Scientist: A glutamate sits beside a row of leucines on one helix of our target, a Zn-dependent protease from unclassified Spartobacteria. The binder is a nanobody, and numbering runs sequentially along each chain.

Target: MKFDGDINAPFSHLLRLAEDELLDTLTALPAEICETLRSVPVILEEFPSPEALDDGIADDQLGVFEGGTTADSGIPQPPRIVLWLGNLWDMCEADEAAYREEVRVTLLHEFGHFLGWDEADLFDRGLE

Starting nanobody: QVQLVESGGGSVQPGGSLRLSCVVSGYTFNLYRVGWFRQVPGKGLEWVSGINVIYNIIYYADSVKGRFTISQDNAKNTVYLQMNSLKPEDTAMYYCAATKNIILSASTVDYWGKGTQVTVSS

Here is the predicted structure of the unmutated complex.
């Protein structure tokens, strides 16, 4: 098992850094927002699967939000977020601090879609 | 004092589905992660999936991505593993595992369940 059998494998390190950042990011939010966002599963993967590519995800995509938003008035599909950590790492030129920042920005951008935030809201929060 | 009780194992034909449950009881203060490992007889222990139960962050082994879904119901202190499109190679004893560490690996597990058998055969 790559993840379980080799804690020092490159993806295992990216996963540790990303989760540290996700925990820091979520705990820094106002409690009401944090509680709302904790209901959304965040799935951490290295690269888009062949199935995801067949569904239209770009091979260099950083993340995706799928499902209903808080602004939906109908019966929403269950929300979820996927982050592709290998793609995030590749854009950061092996800089761990830049990687953590991109994880933070990408996570909050996808949460913004869940919350129904428009471009001005995302910009005001530094999620561009 | 923490106890993990698995259920939901059984026999199913290839292509079938099973849902495993792991009920967490006892004093669980500061428990970070719950997940699933499996062991095929004659092979080592293999990590399957994990969830950070506080922030709902989810991980899968490559061998199960797209087929298995981990989830939680905090009101019932239960973590689930929905296993779809089962294959004979999924046959194993499945163990629920939990840790107070930020990393869930065989070496960081604080609490193990007793396991539930999953058998996939025609």
């Amino acid at each position: 098992m790559k993840f379980d059998g080799d804690i020092n494998a490159p993806f295992s390190h990216l996963l540790r850094l990303a989760e540290d950042e996700l925990l820091d990011t979520l705990t820094a939010l106002p409690a009401e927002i944090c509680e709302t966002l904790r209901s959304v599963p965040v799935i951490l993967e290295e690269f888009p699967s062949p199935e995801a590519l067949d569904d239209g995800i770009a091979d260099d995509q950083l993340g995706v939000f799928e499902g209903g938003t808080t602004a939906d008035s109908g019966i929403p599909q269950p929300p979820r977020i996927v982050l592709w950590l290998g793609n995030l790492w590749d854009m950061c030129e092996a800089d761990e601090a830049a990687y953590r920042e991109e994880v933070r920005v990408t996570l909050l951008h996808e949460f913004g879609h869940f919350l129904g935030w428009d471009e001005a809201d995302l910009f005001d929060r530094g999620l561009e | 004092q923490v106890q993990l009780v698995e259920s939901g194992g059984g026999s199913v034909q290839p292509g079938g589905s099973l849902r495993l449950s792991c009920v967490v009881s006892g004093y669980t203060f500061n428990l970070y992660r719950v997940g699933w490992f499996r062991q095929v007889p004659g092979k080592g222990l293999e990590w399957v999936s994990g969830i950070n139960v506080i922030y709902n962050i989810i991980y899968y082994a490559d061998s199960v991505k797209g087929r298995f879904t981990i989830s939680q119901d905090n009101a019932k202190n239960t973590v689930y593993l929905q296993m779809n499109s089962l294959k004979p190679e999924d046959t194993a004893m499945y163990y629920c595992a939990a840790t107070k560490n930020i990393i869930l690996s065989a070496s960081t597990v604080d609490y193990w369940g007793k396991g539930t058998q999953v058998t996939v055969s025609s």

How do they meet?

Colleague: That glutamate is the target's Glu19, and the binder's Arg33, Asn52 and Tyr59 all reach it. The binder's CDR2 loop covers the nearby leucines and pairs its backbone with the target strand running from Val42 to Glu45. All structures and outcomes here are computational predictions, with no experimental measurement behind them.

Scientist: Each trial edits the best design so far, the parent. What happens with arginine 33 to glutamate, in CDR1?

Colleague: It is predicted to weaken binding. Arg33 forms a salt bridge with target Glu19, whereas the variant has no reliable placement. Facing one acid with another probably turns attraction into repulsion. Arg33 stays.

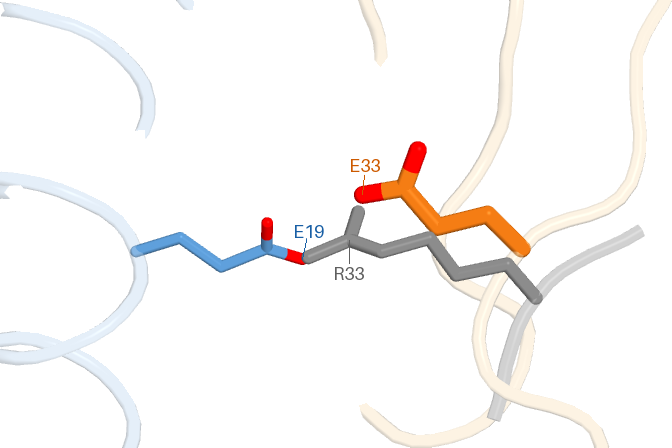
Arginine 33 to glutamate near target Glu19, with the old side chain gray, the new one orange and target residues blue. Dashes in these pictures mark polar contacts in a single prediction; the discussion ignores those that don't recur across predictions.

Scientist: And alanine 106 to glutamate, in CDR3?

Colleague: That ranks better and becomes the parent. Ala106 only grazes target Asp4, and Glu106 makes no lasting contact. Binder Ile57 gains packing against target Glu19, but the contacts don't clearly explain the improvement.

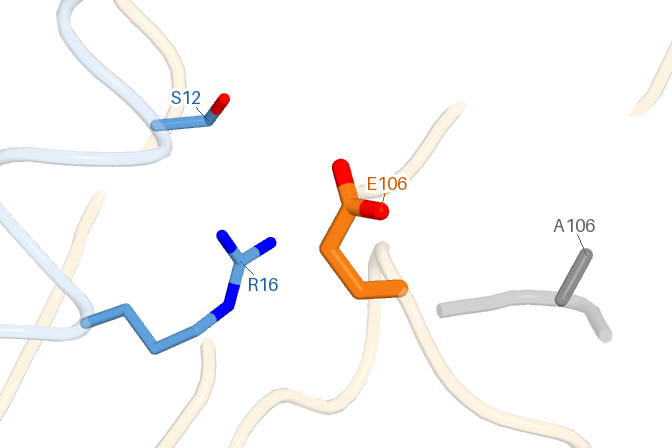
Alanine 106 to glutamate near target Ser12 and Arg16, with the old binder laid onto the new pose.

Scientist: What about asparagine 56 to histidine, isoleucine 58 to threonine and tyrosine 59 to leucine, together in CDR2?

Colleague: Predicted binding is far weaker, so the parent stands. In the parent, Asn56 and Ile58 pair with the target strand's backbone, while Tyr59 lies against target Leu15 and Leu44 and hydrogen-bonds to Glu19. The variant finds no convincing pose. Smaller side chains at 58 and 59 may cover this surface poorly, but no single edit can be blamed.

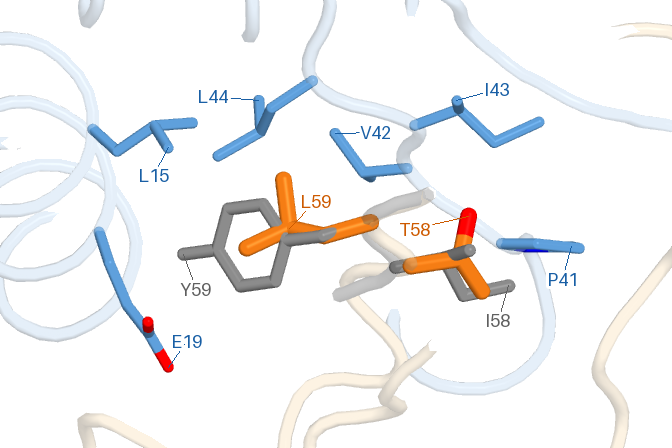
Tyrosine 59 to leucine and isoleucine 58 to threonine, laid onto the parent's pose, with target Leu15, Glu19 and Pro41 through Leu44.

Scientist: Suppose we combine arginine 33 to alanine, isoleucine 54 to leucine and tyrosine 55 to asparagine?

Colleague: The combination ranks far worse and is dropped. The parent's Ile54 backbone bonds to target Arg38, and its Tyr55 ring covers target Leu23, Leu26, Thr27 and Arg38. The variant cannot be placed with confidence. It removes both the charge facing Glu19 and the ring over that largely nonpolar patch, and either loss could matter.

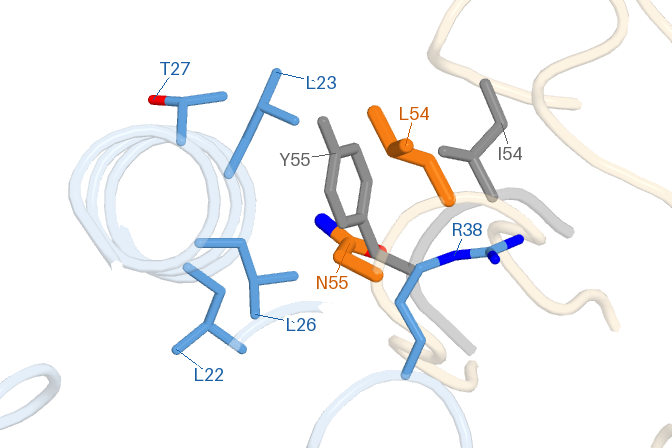
Tyrosine 55 to asparagine and isoleucine 54 to leucine, with target Leu22, Leu23, Leu26, Thr27 and Arg38.

Scientist: How do tyrosine 55 to tryptophan, isoleucine 58 to valine and tyrosine 59 to arginine fare?

Colleague: Together they are predicted to be harmful, and the parent stays. Trp55 keeps the tyrosine's contacts and adds target Cys34, while Val58 preserves the strand pairing. Arg59 forms a salt bridge with target Asp4 but gives up Leu44 and Glu19. The pose moves, and binder Asn52 also loses its bond to Glu19. The new contacts may not make up for that looser hold on the glutamate.

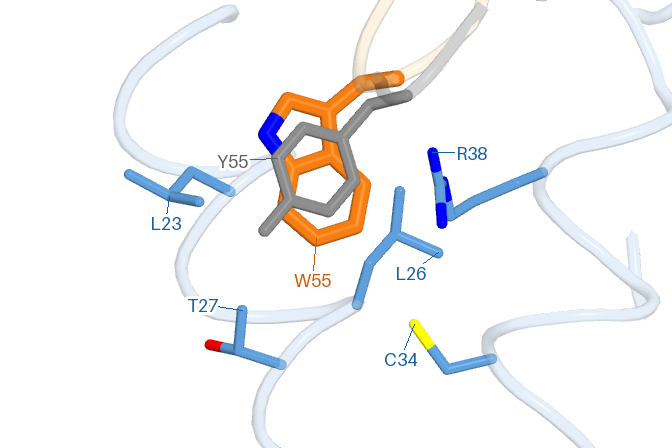
Tyrosine 55 to tryptophan, with target Leu23, Leu26, Thr27, Cys34 and Arg38.

Scientist: What does isoleucine 58 to leucine do alone?

Colleague: It is predicted to weaken binding greatly, so Ile58 stays. Isoleucine rests on target Ile43 while its backbone bonds to Val42 and Leu44; leucine yields no dependable pose. The two are the same size, but isoleucine branches next to the backbone, which favors strand geometry. That shape may be what counts.

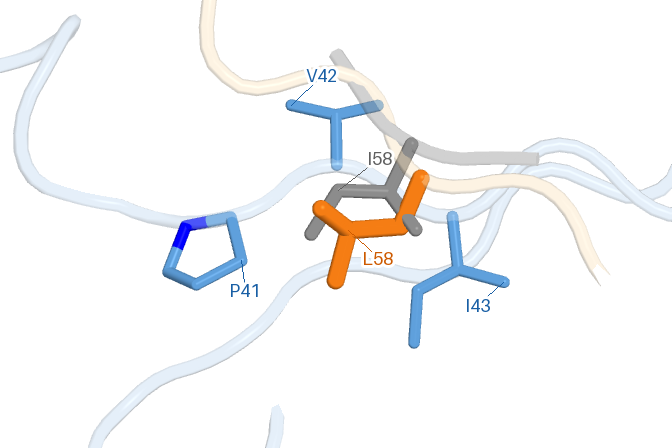
Isoleucine 58 to leucine, with target Pro41, Val42 and Ile43.

Scientist: And asparagine 101 to aspartate, in CDR3?

Colleague: It is predicted to be harmless but no help, and isn't kept. Neither side chain holds a steady contact with the target, so the added charge appears to have no partner in this pose.

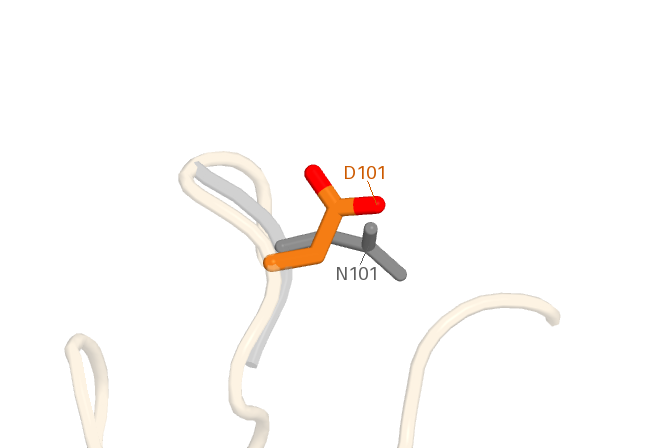
Asparagine 101 to aspartate, with no target residue close enough to draw.

Scientist: What comes of asparagine 56 to arginine?

Colleague: Predicted binding is much weaker, and the edit is discarded. Asn56 hydrogen-bonds to the backbone of target Arg38, touches Pro41 and pairs with Val42. With arginine, no trustworthy pose emerges. A short polar side chain probably fits this close approach better than a larger one, which would also fit the earlier histidine result.

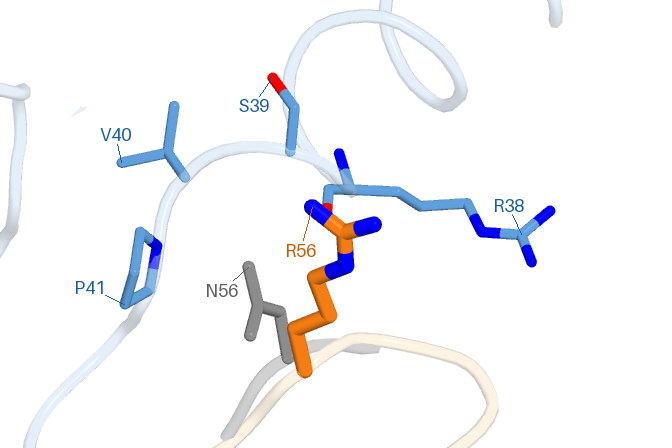
Asparagine 56 to arginine, with target Arg38, Ser39, Val40 and Pro41.

Scientist: Now take tyrosine 55 to phenylalanine, asparagine 101 to aspartate and glutamate 106 to leucine.

Colleague: This set is predicted to strengthen binding, and all three edits enter the parent. Phe55 covers the same patch without the hydroxyl. The pose shifts, and the previously unengaged position 101 forms a salt bridge with target Arg16. Leu106, unlike the glutamate, lies against target Phe3 and Asp6 and makes a backbone hydrogen bond to Asp6. Framework Trp47 also reaches target Ile7. Aspartate alone makes no difference, so its bridge seems to depend on the other edits, but the credit can't be divided.

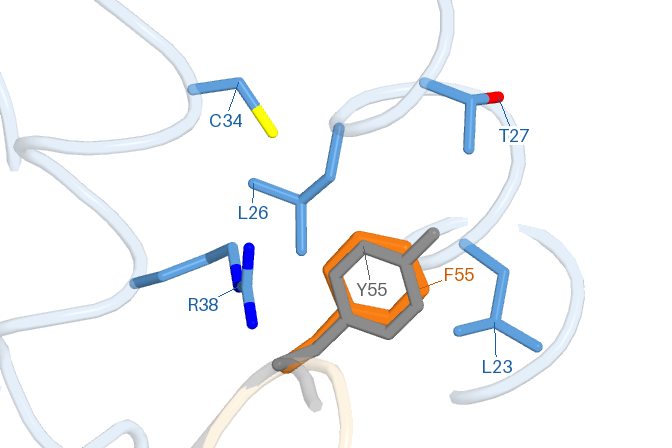
Tyrosine 55 to phenylalanine, with target Leu23, Leu26, Thr27, Cys34 and Arg38.

Scientist: How about asparagine 52 to leucine, in CDR2?

Colleague: It ranks far worse, so Asn52 remains. The amide hydrogen-bonds to target Glu19, which leucine cannot do; it merely brushes target Leu23. The binder shifts, losing its Trp47 contact with Ile7, its Tyr60 contact with Ile43 and its Asp101 bridge to Arg16. That hydrogen bond may help position the whole nanobody.

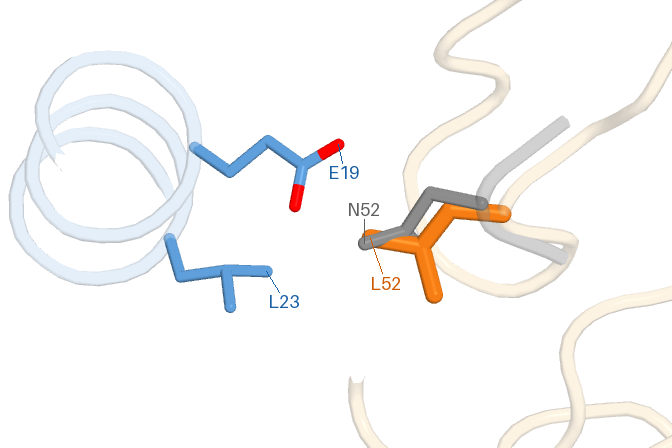
Asparagine 52 to leucine, with target Glu19 and Leu23.

Scientist: And isoleucine 54 to glutamate?

Colleague: That is predicted to be helpful and is carried forward. Ile54 holds target Arg38 only through a backbone hydrogen bond. Glu54 keeps that bond, lies along the arginine and adds a salt bridge. The gain plausibly comes from giving that positive charge a partner.

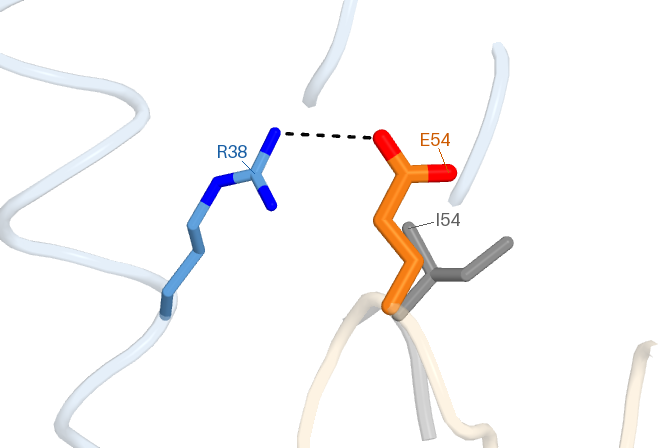
Isoleucine 54 to glutamate, with target Arg38.

Scientist: What about isoleucine 103 to proline, in CDR3?

Colleague: It ranks about level with the parent, which stays. Ile103 sits against target Leu15 and Arg16, while proline has no persistent contact. Binder Tyr59 regains contacts with target Glu19 and Leu44, which may offset the loss.

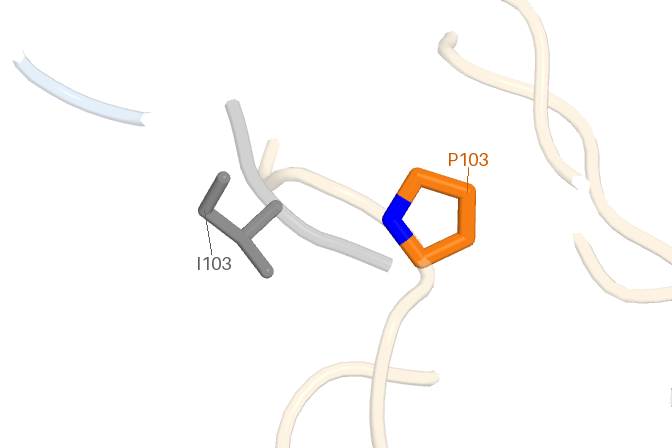
Isoleucine 103 to proline, with the old binder laid onto the new pose and no target residue close enough to draw.

Scientist: Does leucine 106 to methionine change anything?

Colleague: Predicted binding is essentially unchanged, so Leu106 stays. In the current parent, leucine only skims target Asp6. Methionine packs against it and makes a backbone hydrogen bond, but this peripheral contact seems to add little.

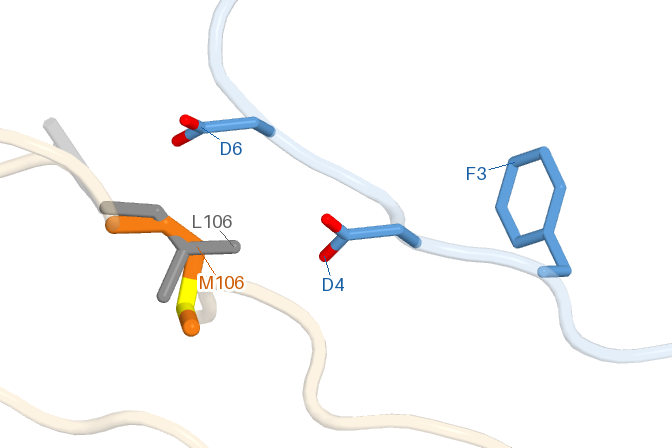
Leucine 106 to methionine, with target Phe3, Asp4 and Asp6.

Scientist: What happens with isoleucine 57 to arginine, in CDR2?

Colleague: It is predicted to be very harmful and is set aside. Arg57 touches target Glu19, Leu22 and Leu44, as isoleucine does, and adds a salt bridge to Glu19. However, binder Glu54 and Lys65 lose their bridges to target Arg38 and Glu45, and Phe55 loses Thr27. A long, charged side chain among leucines probably disturbs the surrounding fit.

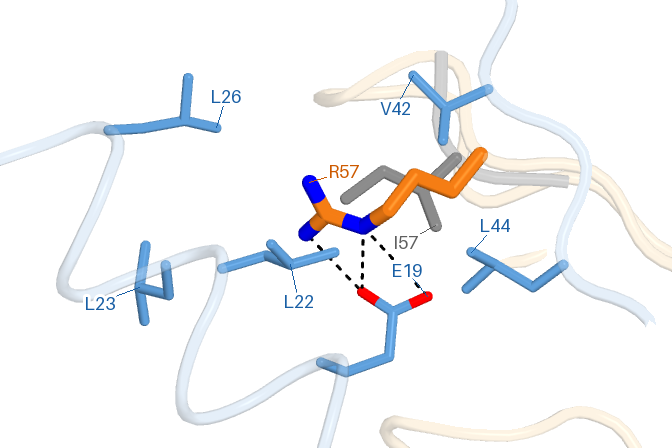
Isoleucine 57 to arginine, with target Glu19, Leu22, Leu23, Leu26, Val42 and Leu44.

Scientist: And leucine 104 to phenylalanine, in CDR3?

Colleague: That ranks far worse, leaving the parent in place. Either side chain makes only glancing contact with target Ile7, so direct contacts don't explain it. Binder Asp101 loses its bridge to target Arg16, hinting that the ring alters the loop's shape.

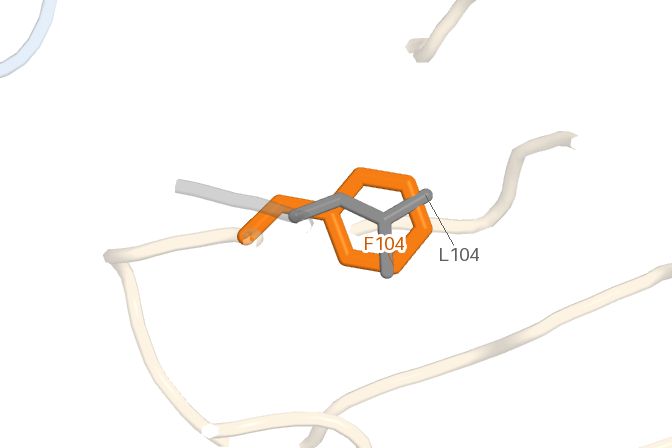
Leucine 104 to phenylalanine, with no target residue close enough to draw.

Scientist: How does isoleucine 103 to valine compare?

Colleague: Predicted binding is weaker, and Ile103 stays. The shorter valine keeps target Arg16 but loses Leu15, while binder Tyr59 picks up Leu44. Lost packing can't be the whole explanation, since proline gives up more without a penalty.

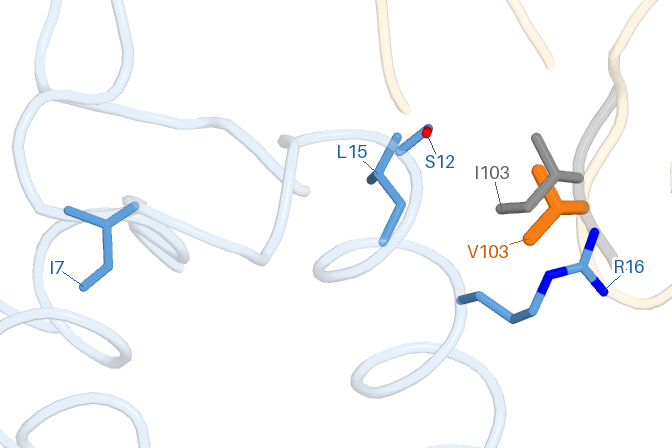
Isoleucine 103 to valine, with target Ile7, Ser12, Leu15 and Arg16.

Scientist: What about tyrosine 32 to valine, phenylalanine 55 to isoleucine and isoleucine 57 to leucine?

Colleague: They are predicted to weaken binding sharply, and none is kept. Tyr32, in CDR1, covers target Glu19 and Leu23, whereas valine makes no stable contact. Ile55 retains target Leu23 and Leu26 but loses Thr27 and Arg38, and Leu57 trades Leu44 for Val42. Binder Tyr59 recovers Glu19 and Leu44, but removing the rings likely costs more, though the edits can't be separated.

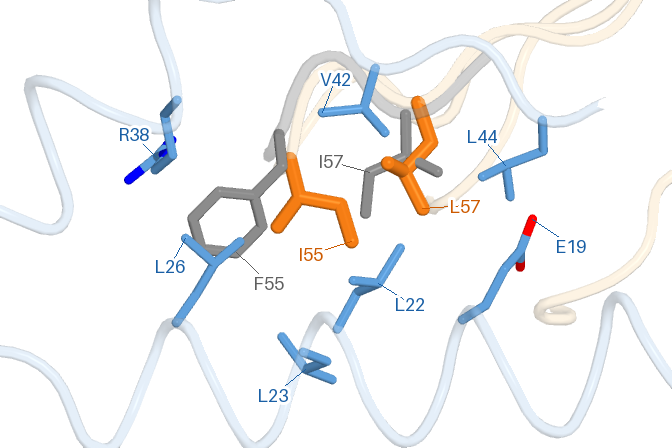
Phenylalanine 55 to isoleucine and isoleucine 57 to leucine, with target Glu19, Leu22, Leu23, Leu26, Arg38, Val42 and Leu44.

Scientist: And isoleucine 58 to methionine?

Colleague: It ranks far worse and isn't adopted. The backbone pairing survives, but the side chain moves from target Ile43 to Pro41. Binder Glu54 loses its bridge to Arg38, and Phe55 loses Thr27. Like leucine, methionine lacks the branch beside the backbone that may steady this stretch.

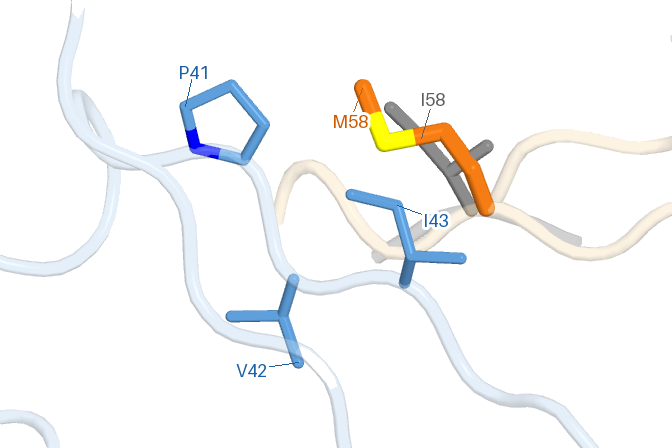
Isoleucine 58 to methionine, with target Pro41, Val42 and Ile43.

Scientist: Which design comes out best overall?

Colleague: The one with Glu54, Phe55, Asp101 and Leu106. It ranks far better than the start, with moderate confidence in its predicted interface.

Final nanobody: QVQLVESGGGSVQPGGSLRLSCVVSGYTFNLYRVGWFRQVPGKGLEWVSGINVEFNIIYYADSVKGRFTISQDNAKNTVYLQMNSLKPEDTAMYYCAATKDIILSLSTVDYWGKGTQVTVSS

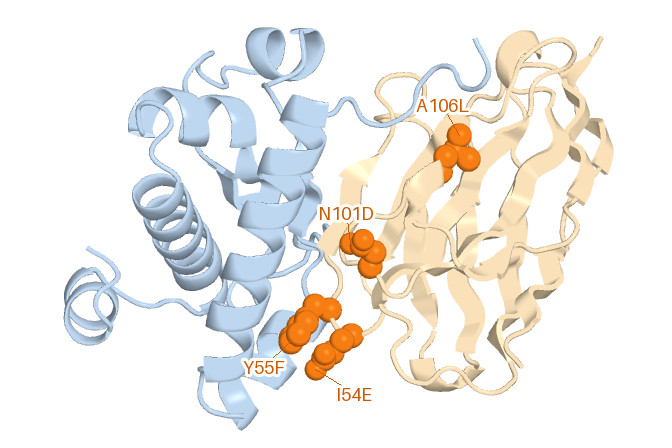
The final complex, with the target pale blue, the binder pale orange and side chains that differ from the start as orange spheres.

Scientist: So what does this target want from a binder?

Colleague: The predictions favor a positive charge and a hydrogen-bond donor facing target Glu19, supplied by binder Arg33 and Asn52. Along the target strand, they favor compact, polar Asn56 and branched Ile58. Over the target's leucines, they favor nonpolar Ile57 and an aromatic ring at 55, with Tyr32 and Tyr59 alongside, although those rings are only edited in combinations. An acid at binder position 54 suits target Arg38, and one at 101 can meet Arg16 when the pose allows.

They disfavor an acid at binder position 33, leucine at 52, arginine at 56 or 57, leucine or methionine at 58, valine at 103 and phenylalanine at 104. Above all, they favor preserving the CDR2 fit, since even a new salt bridge can come with weaker predicted binding when surrounding contacts are lost.